# Minibinder designs against a hydrogenase maturation protease

The target was a hydrogenase maturation protease from Ktedonobacterales.

Target sequence: MNASARLHALIIGIGNPLRSDDGLGWAVAEQLSQDGDMGSAIHTVHQLTPELAQWIAAAELVVMIDASHEGEPGELHIRPVSLCAQPGAVGSHHTTPEELAALTAGLYGHCPPIAVVTMTGVDFSLGEQLSALVSQRLPLVSKAVRQLCTHGL

Starting binder: SFDRRAQERAAAELLAQVLDVLDGDDPGIDPDEFMEVVERRQERFRDELSADVLERLRRELRRLIYRR

In silico complex, binder last:
């Protein structure tokens, strides 16, 4: 269900759905994909990779959703990604949102606004279900993503 | 029919999720519980991975978890 040339929004759920609250990004992405979209694409990944740059370049807005290991459990945080990325360690398969934004800008001559939406998890052990706290607050994350897609950063 | 590249990407994604769990700090994972989780997760990939690939992956993962 993708627009042939350009996307209004690209939503990327990040994390491991087998590690309890680390599956937050996947859970939000799944909930959002049950709604009809208006030119949005939804992807889920275990981690960010350089291959995503082409999809990012084709969108007017990118929202990344991930769990956080820091902060107070259940805390929602939204941050924009800066194009003034620091040089990263070479030779790692790790790609940060900032590095991916810089790569996108370098390859395509532009990068749309990117926001990272996180919620602090409590349980990252083996498990396919979100903790009670994160599950209860999941609608807050979905609402934040919808607001970003409607109103921008 | 399955696209070979798409099948390879799906297999890599499933394996990344599973290996991340095995690489974690919980050496007391119950192998039977682990395999139940793997089997349930594989259901989400049945449209992307052939039954033969899923069975082979399950077999190899069983060998890994029961060696620990």
């Amino acid at each position: 269900m993708n627009a042939s040339a350009r996307l209004h929004a690209l939503i990327i759920g990040i994390g491991n759905p087998l590690r309890s609250d680390d599956g937050l990004g996947w859970a939000v992405a799944e909930q959002l994909s049950q709604d009809g979209d208006m030119g949005s694409a939804i992807h889920t990944v275990h981690q960010l990779t350089p291959e995503l740059a082409q999809w990012i370049a084709a969108a007017e807005l990118v929202v990344m959703i991930d769990a956080s290991h820091e902060g107070e459990p259940g805390e929602l945080h939204i941050r924009p990604v800066s194009l003034c990325a620091q040089p990263g360690a070479v030779g790692s398969h790790h790609t940060t949102p900032e590095e991916l934004a810089a790569l996108t800008a370098g390859l395509y001559g532009h990068c749309p606004p990117i926001a990272v939406v996180t919620m602090t998890g409590v349980d990252f052990s083996l498990g396919e279900q979100l903790s009670a706290l994160v599950s209860q607050r999941l609608p807050l994350v979905s609402k934040a993503v919808r607001q970003l897609c409607t109103h921008g950063l | 029919s399955f696209d070979r590249r798409a099948q390879e990407r799906a297999a890599a994604e499933l394996l990344a999720q599973v290996l991340d769990v095995l690489d974690g700090d919980d050496p007391g994972i119950d192998p039977d519980e682990f395999m139940e989780v793997v089997e349930r997760r594989q259901e989400r990939f049945r449209d992307e991975l052939s039954a033969d690939v899923l069975e082979r992956l399950r077999r190899e993962l069983r060998r890994l978890i029961y060696r620990r």

All structures and mutation effects were computed, and none was measured in an experiment.

## 1. D20R

Binder D20, in helix 1, became arginine. The starting design, which served as the first baseline, could not be placed reliably on the target, so D20 had no assignable contacts.

The D20R variant was predicted to bind less tightly than the baseline and was dropped. Its placement was also uncertain, so the cost of reversing the charge could not be traced to any target residue.

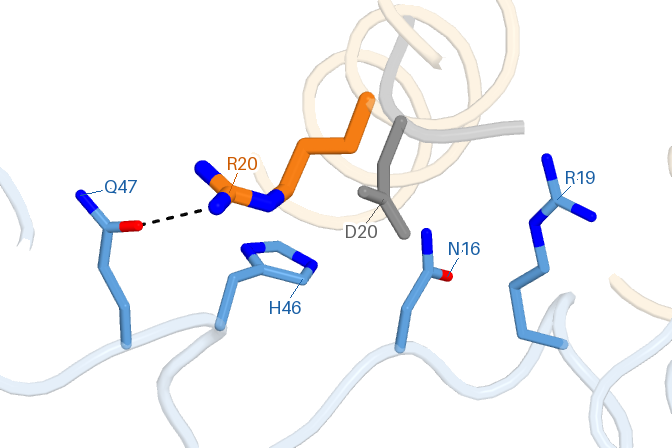
D20R near target N16, R19, H46 and Q47, with the old side chain in gray, the new one in orange and target residues in blue. These views use one predicted model apiece and draw its polar contacts as dashes; some don't hold up in repeat predictions, and the text doesn't count them.

## 2. R41K

Binder R41, in helix 2, had no established partner. Lysine kept its positive charge but removed the guanidinium group.

Predicted affinity decreased relative to the baseline. The complex remained unresolved, leaving the decline unexplained, and R41 stayed.

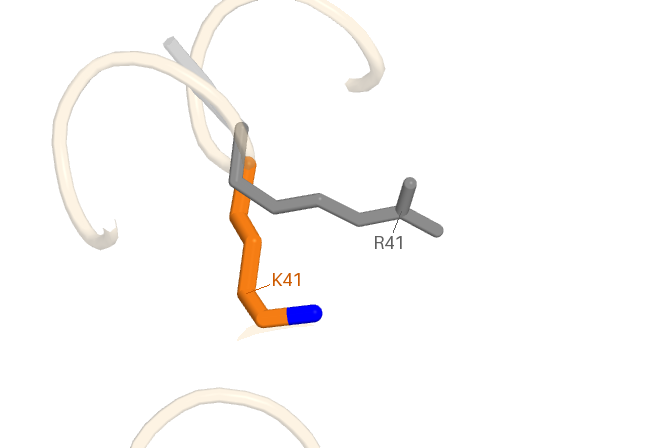
R41K, with the old binder laid onto the new pose and no target residue near enough to draw.

## 3. E33D

This mutation shortened binder E33, a helix 2 acid with undetermined contacts, by one methylene.

On a quick pass, E33D seemed binding-neutral in the model. No dependable binding mode emerged, so this said little about the preferred side-chain length. The baseline was unchanged.

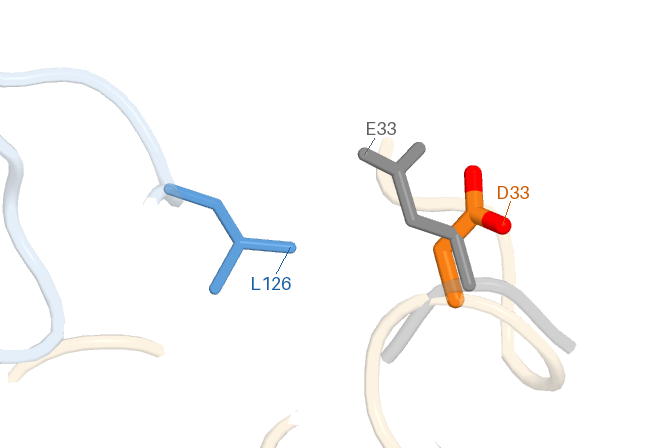
E33D beside target L126.

## 4. G24E

Binder G24 lay in the loop after helix 1, with no known target contact. Here glutamate was examined in its place.

Computed binding was diminished, and glycine was retained. The variant gave no trustworthy contacts. Glycine allows backbone angles that other residues disfavor, so the loop may have needed that freedom.

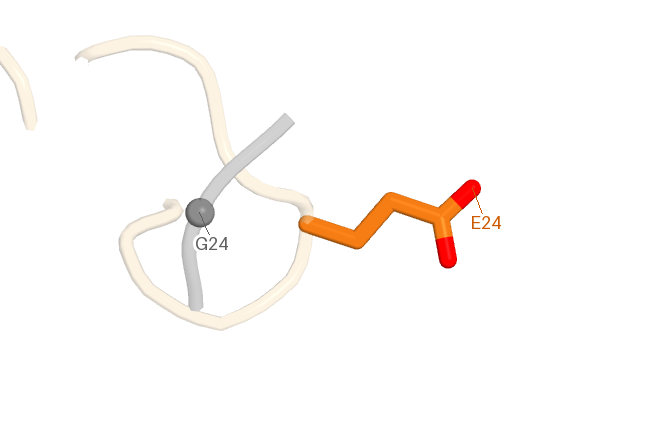
G24E, with the old binder superposed on the new pose and no target residue within drawing range.

## 5. E13R

Binder E13, in helix 1, was switched from negative to positive. Its partners on the target were undefined.

E13R was likely a wash for predicted binding and was not adopted. Neither charge at this position produced a credible docked structure.

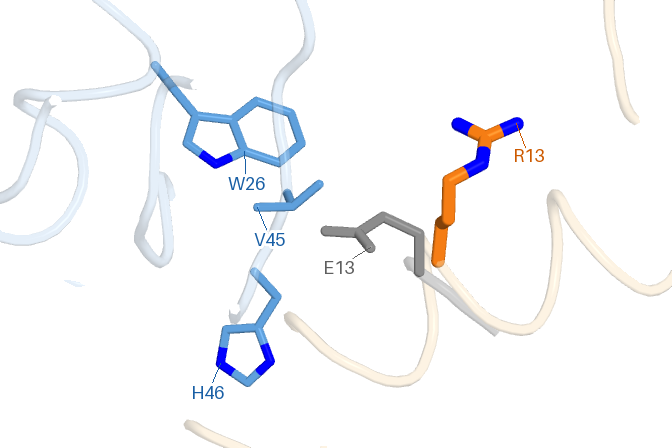
E13R with target W26, V45 and H46.

## 6. V37I

Isoleucine added a methylene to binder V37, a helix 2 residue whose contacts could not be assigned.

This design was predicted to hold the target less tightly than the baseline, so valine stayed. Crowding was conceivable, but the placement was too uncertain to show it.

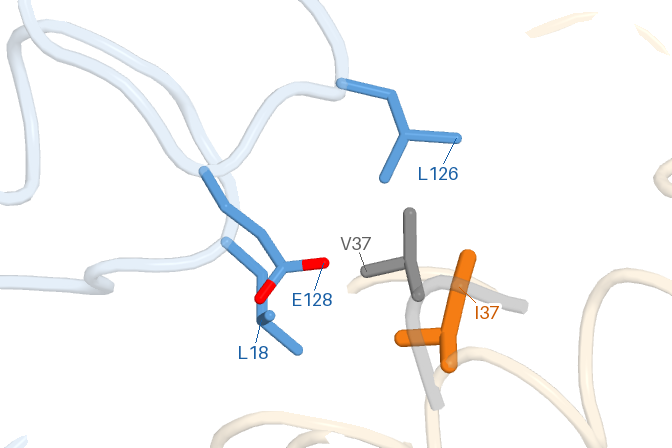
V37I among target L18, L126 and E128.

## 7. R44H

Binder R44, in helix 2 and without a defined partner, became the shorter, mostly neutral histidine.

Modelled affinity roughly matched the baseline, which was kept. With neither design docked convincingly, the tie was weak evidence that arginine was dispensable.

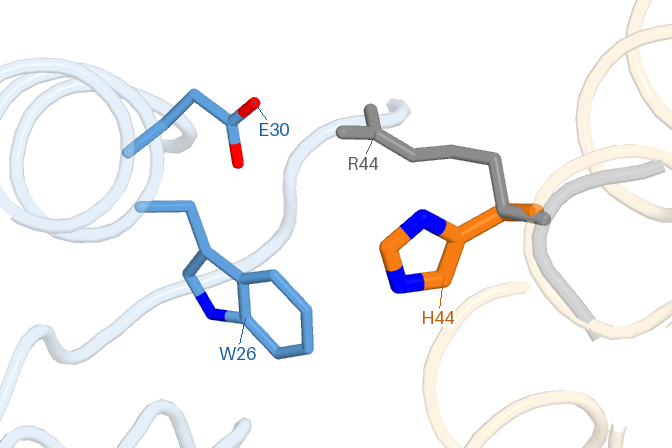
R44H near target W26 and E30.

## 8. R40L

Leucine replaced binder R40 in helix 2, trading a charge for a hydrophobic side chain. No contacts had been established for the arginine.

R40L seemed to hurt predicted binding and was set aside. The charge may have been useful, although the unresolved complex could not confirm this.

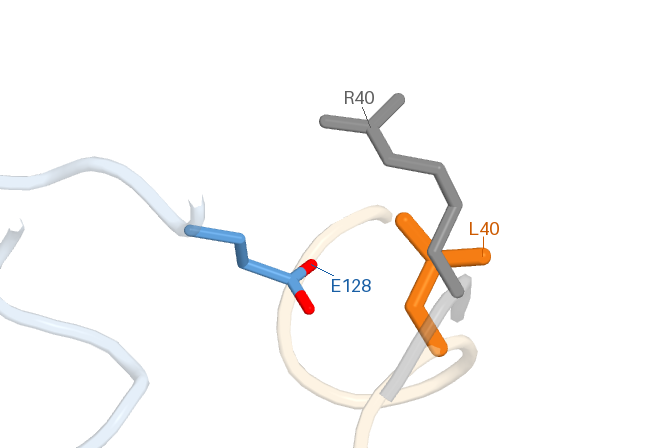
R40L beside target E128.

## 9. Q17G

Here binder Q17, in helix 1, lost its side chain entirely. What the glutamine touched was undetermined.

The mutation diminished computed binding and was discarded. No reliable interface appeared. The loss of the amide, or glycine's tendency to destabilize helices, could have been responsible.

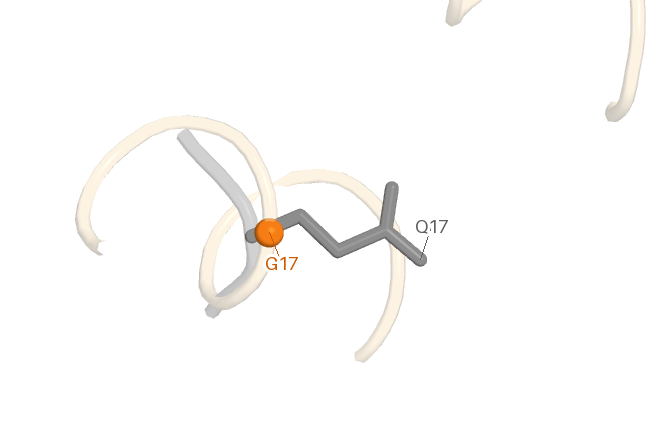
Q17G, with the old binder overlaid on the new pose and no target residue close enough to show.

## 10. A16L

Binder A16, a small helix 1 residue with no assigned contacts, was enlarged to leucine.

A16L was likely a setback for modelled affinity, and alanine remained. The binder's position was still ambiguous, so no structural explanation was available.

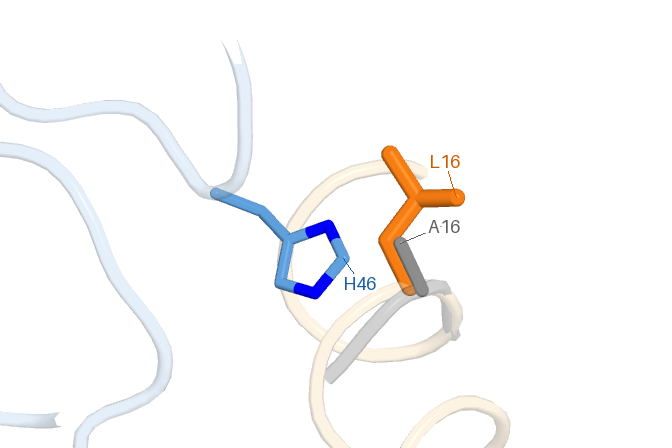
A16L next to target H46.

## 11. Q17A

Binder Q17, still without known partners, was changed to the helix-favoring alanine.

The Q17A variant was predicted to bind less tightly than the baseline and was not kept. It too lacked a dependable placement. Since both alanine and glycine fared worse, the glutamine side chain itself probably mattered, beyond any effect on helix stability.

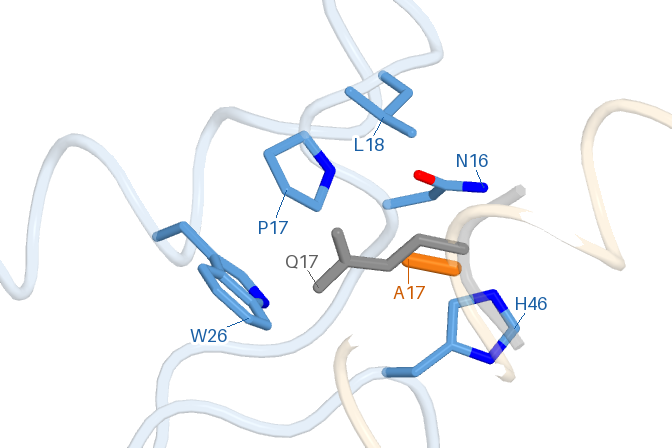
Q17A with target N16, P17, L18, W26 and H46.

## 12. R41V

Binder R41, whose contacts remained undefined, became the short, branched, nonpolar valine.

Predicted affinity increased, and R41V became the baseline. The binder now took up a well-defined position, with V41 resting against target P17 and L18. These hydrophobic loop residues probably suited a compact nonpolar partner better than a long, charged one, which would also fit lysine's failure to help.

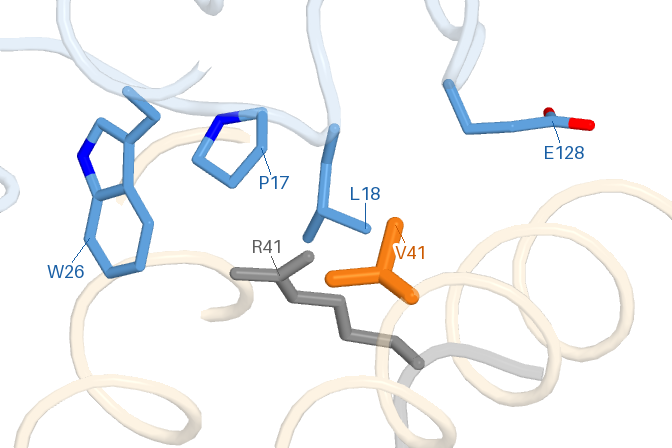
R41V with target P17, L18, W26 and E128.

## 13. R40A

In the new baseline, binder R40 lay against target E128 and formed a salt bridge with it. This design cut the side chain back to alanine.

R40A seemed to hurt predicted binding severely, and R40 was retained. The variant no longer docked reliably. Neither alanine nor the earlier leucine could pair with a carboxylate, suggesting that the positive charge helped anchor helix 2.

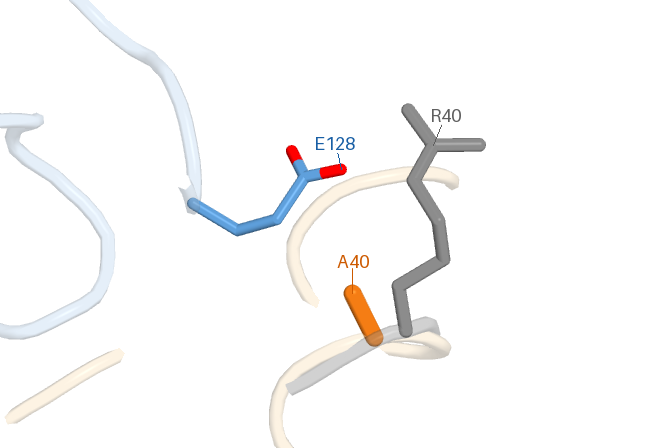
R40A beside target E128, with the variant laid onto the earlier design's pose.

## 14. R44V

Binder R44 only grazed target P17 and W26. Here valine was examined at that position.

Computed binding was greatly diminished, and the mutation was rejected. The defined binding mode vanished, which such slight contacts did not explain. Valine's low helix propensity may have contributed. The earlier tie with histidine had come from a baseline with no settled placement to lose.

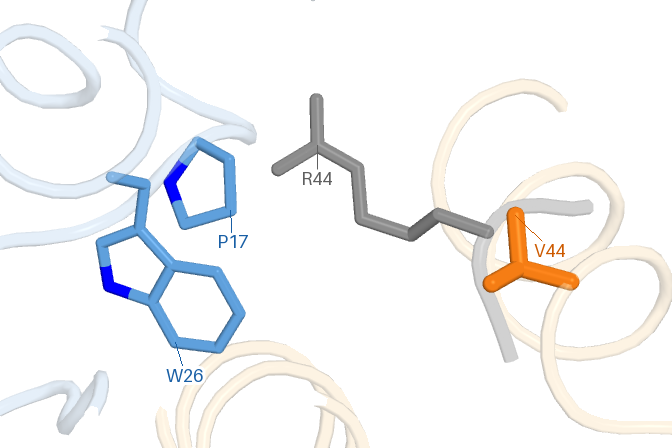
R44V near target P17 and W26, with the variant superposed on the earlier design's pose.

## 15. E13Q

Binder E13 sat against target W26, V45 and H46 and hydrogen-bonded to the H46 backbone. Glutamine preserved its size while removing the charge.

E13Q was likely a large improvement in predicted binding and joined R41V in the baseline. Q13 hydrogen-bonded to the backbone of target T44 and H46 and packed against V45. Elsewhere, binder Q17 gained a hydrogen bond to the backbone of target G15 and contact with H46, while binder V41 reached target E128.

An amide can both donate and accept hydrogen bonds, whereas a carboxylate only accepts. That probably let glutamine match the backbone along this target strand without burying a charge. Arginine, tested before the binder docked reliably, had offered donors but was longer and charged.

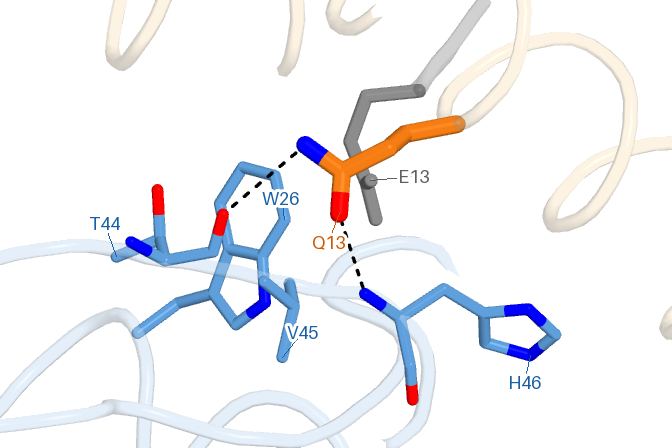
E13Q with target W26, T44, V45 and H46.

## 16. V38I

Binder V38, in helix 2, packed against target L18. Isoleucine extended it by one carbon.

The V38I variant was predicted to bind more tightly than the baseline and was carried forward. I38 still touched L18, while binder Q17 lost its contact with that residue. The larger side chain may have fitted the leucine more snugly, although the contacts alone did not establish why it helped.

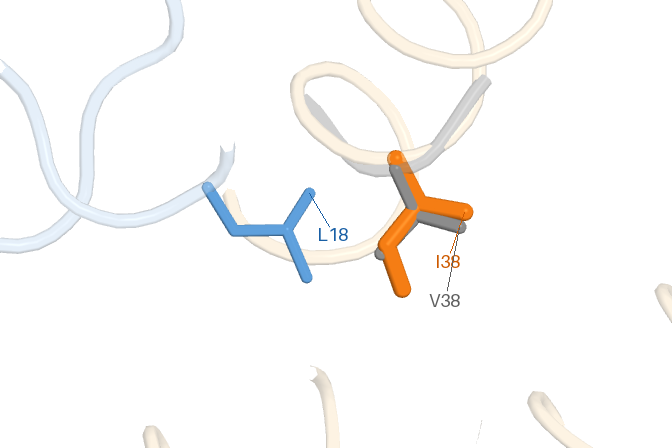
V38I against target L18.

## The resulting binder

The best design combined R41V, E13Q and V38I. It was predicted to bind far better than the start, with a confidently modelled interface.

Final binder: SFDRRAQERAAAQLLAQVLDVLDGDDPGIDPDEFMEVIERVQERFRDELSADVLERLRRELRRLIYRR

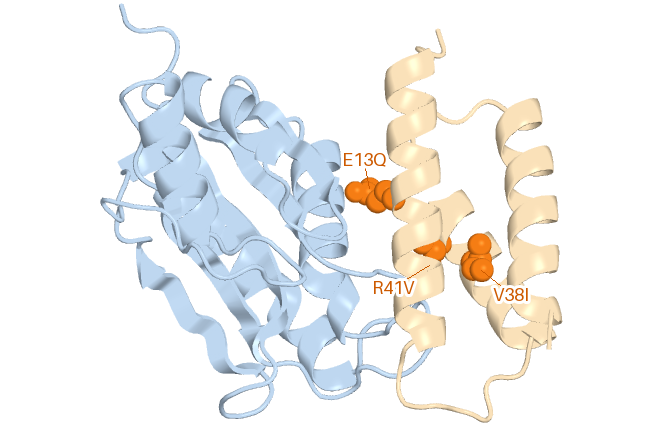
The whole final complex, with the target in pale blue, the binder in pale orange and side chains that differ from the start as orange spheres.

## What the predictions favored for this target

The predictions favored compact hydrophobic side chains around target P17 and L18. Binder V41 touched both, and binder V21, V37 and I38 also met L18. Binder E33, F34 and V37 covered target L126, while binder F45 lay against target P17, W26 and E30. Extra bulk was not uniformly useful: isoleucine helped at binder position 38 but hurt at 37, albeit in a poorly defined complex.

Along helix 1, the models preferred neutral amides that could bond to the target's backbone. Binder Q13 engaged target T44 and H46, and binder Q17 engaged target G15 while packing against N16, P17, W26 and H46.

Complementary charges completed the interface. Binder R40 paired with target E128, and in the final model binder R44 paired with target E30. Binder D20 formed a salt bridge with target R19 and a hydrogen bond with target N16, despite lying near the like-charged target D22.

On the binder, the predictions argued against long cations at 41, a charge at 13, a truncated side chain at 17, and nonpolar replacements for R40 or R44. Charge reversal at 20, leucine at 16 and glutamate at 24 were also disfavored, though only in designs whose placement on the target was uncertain.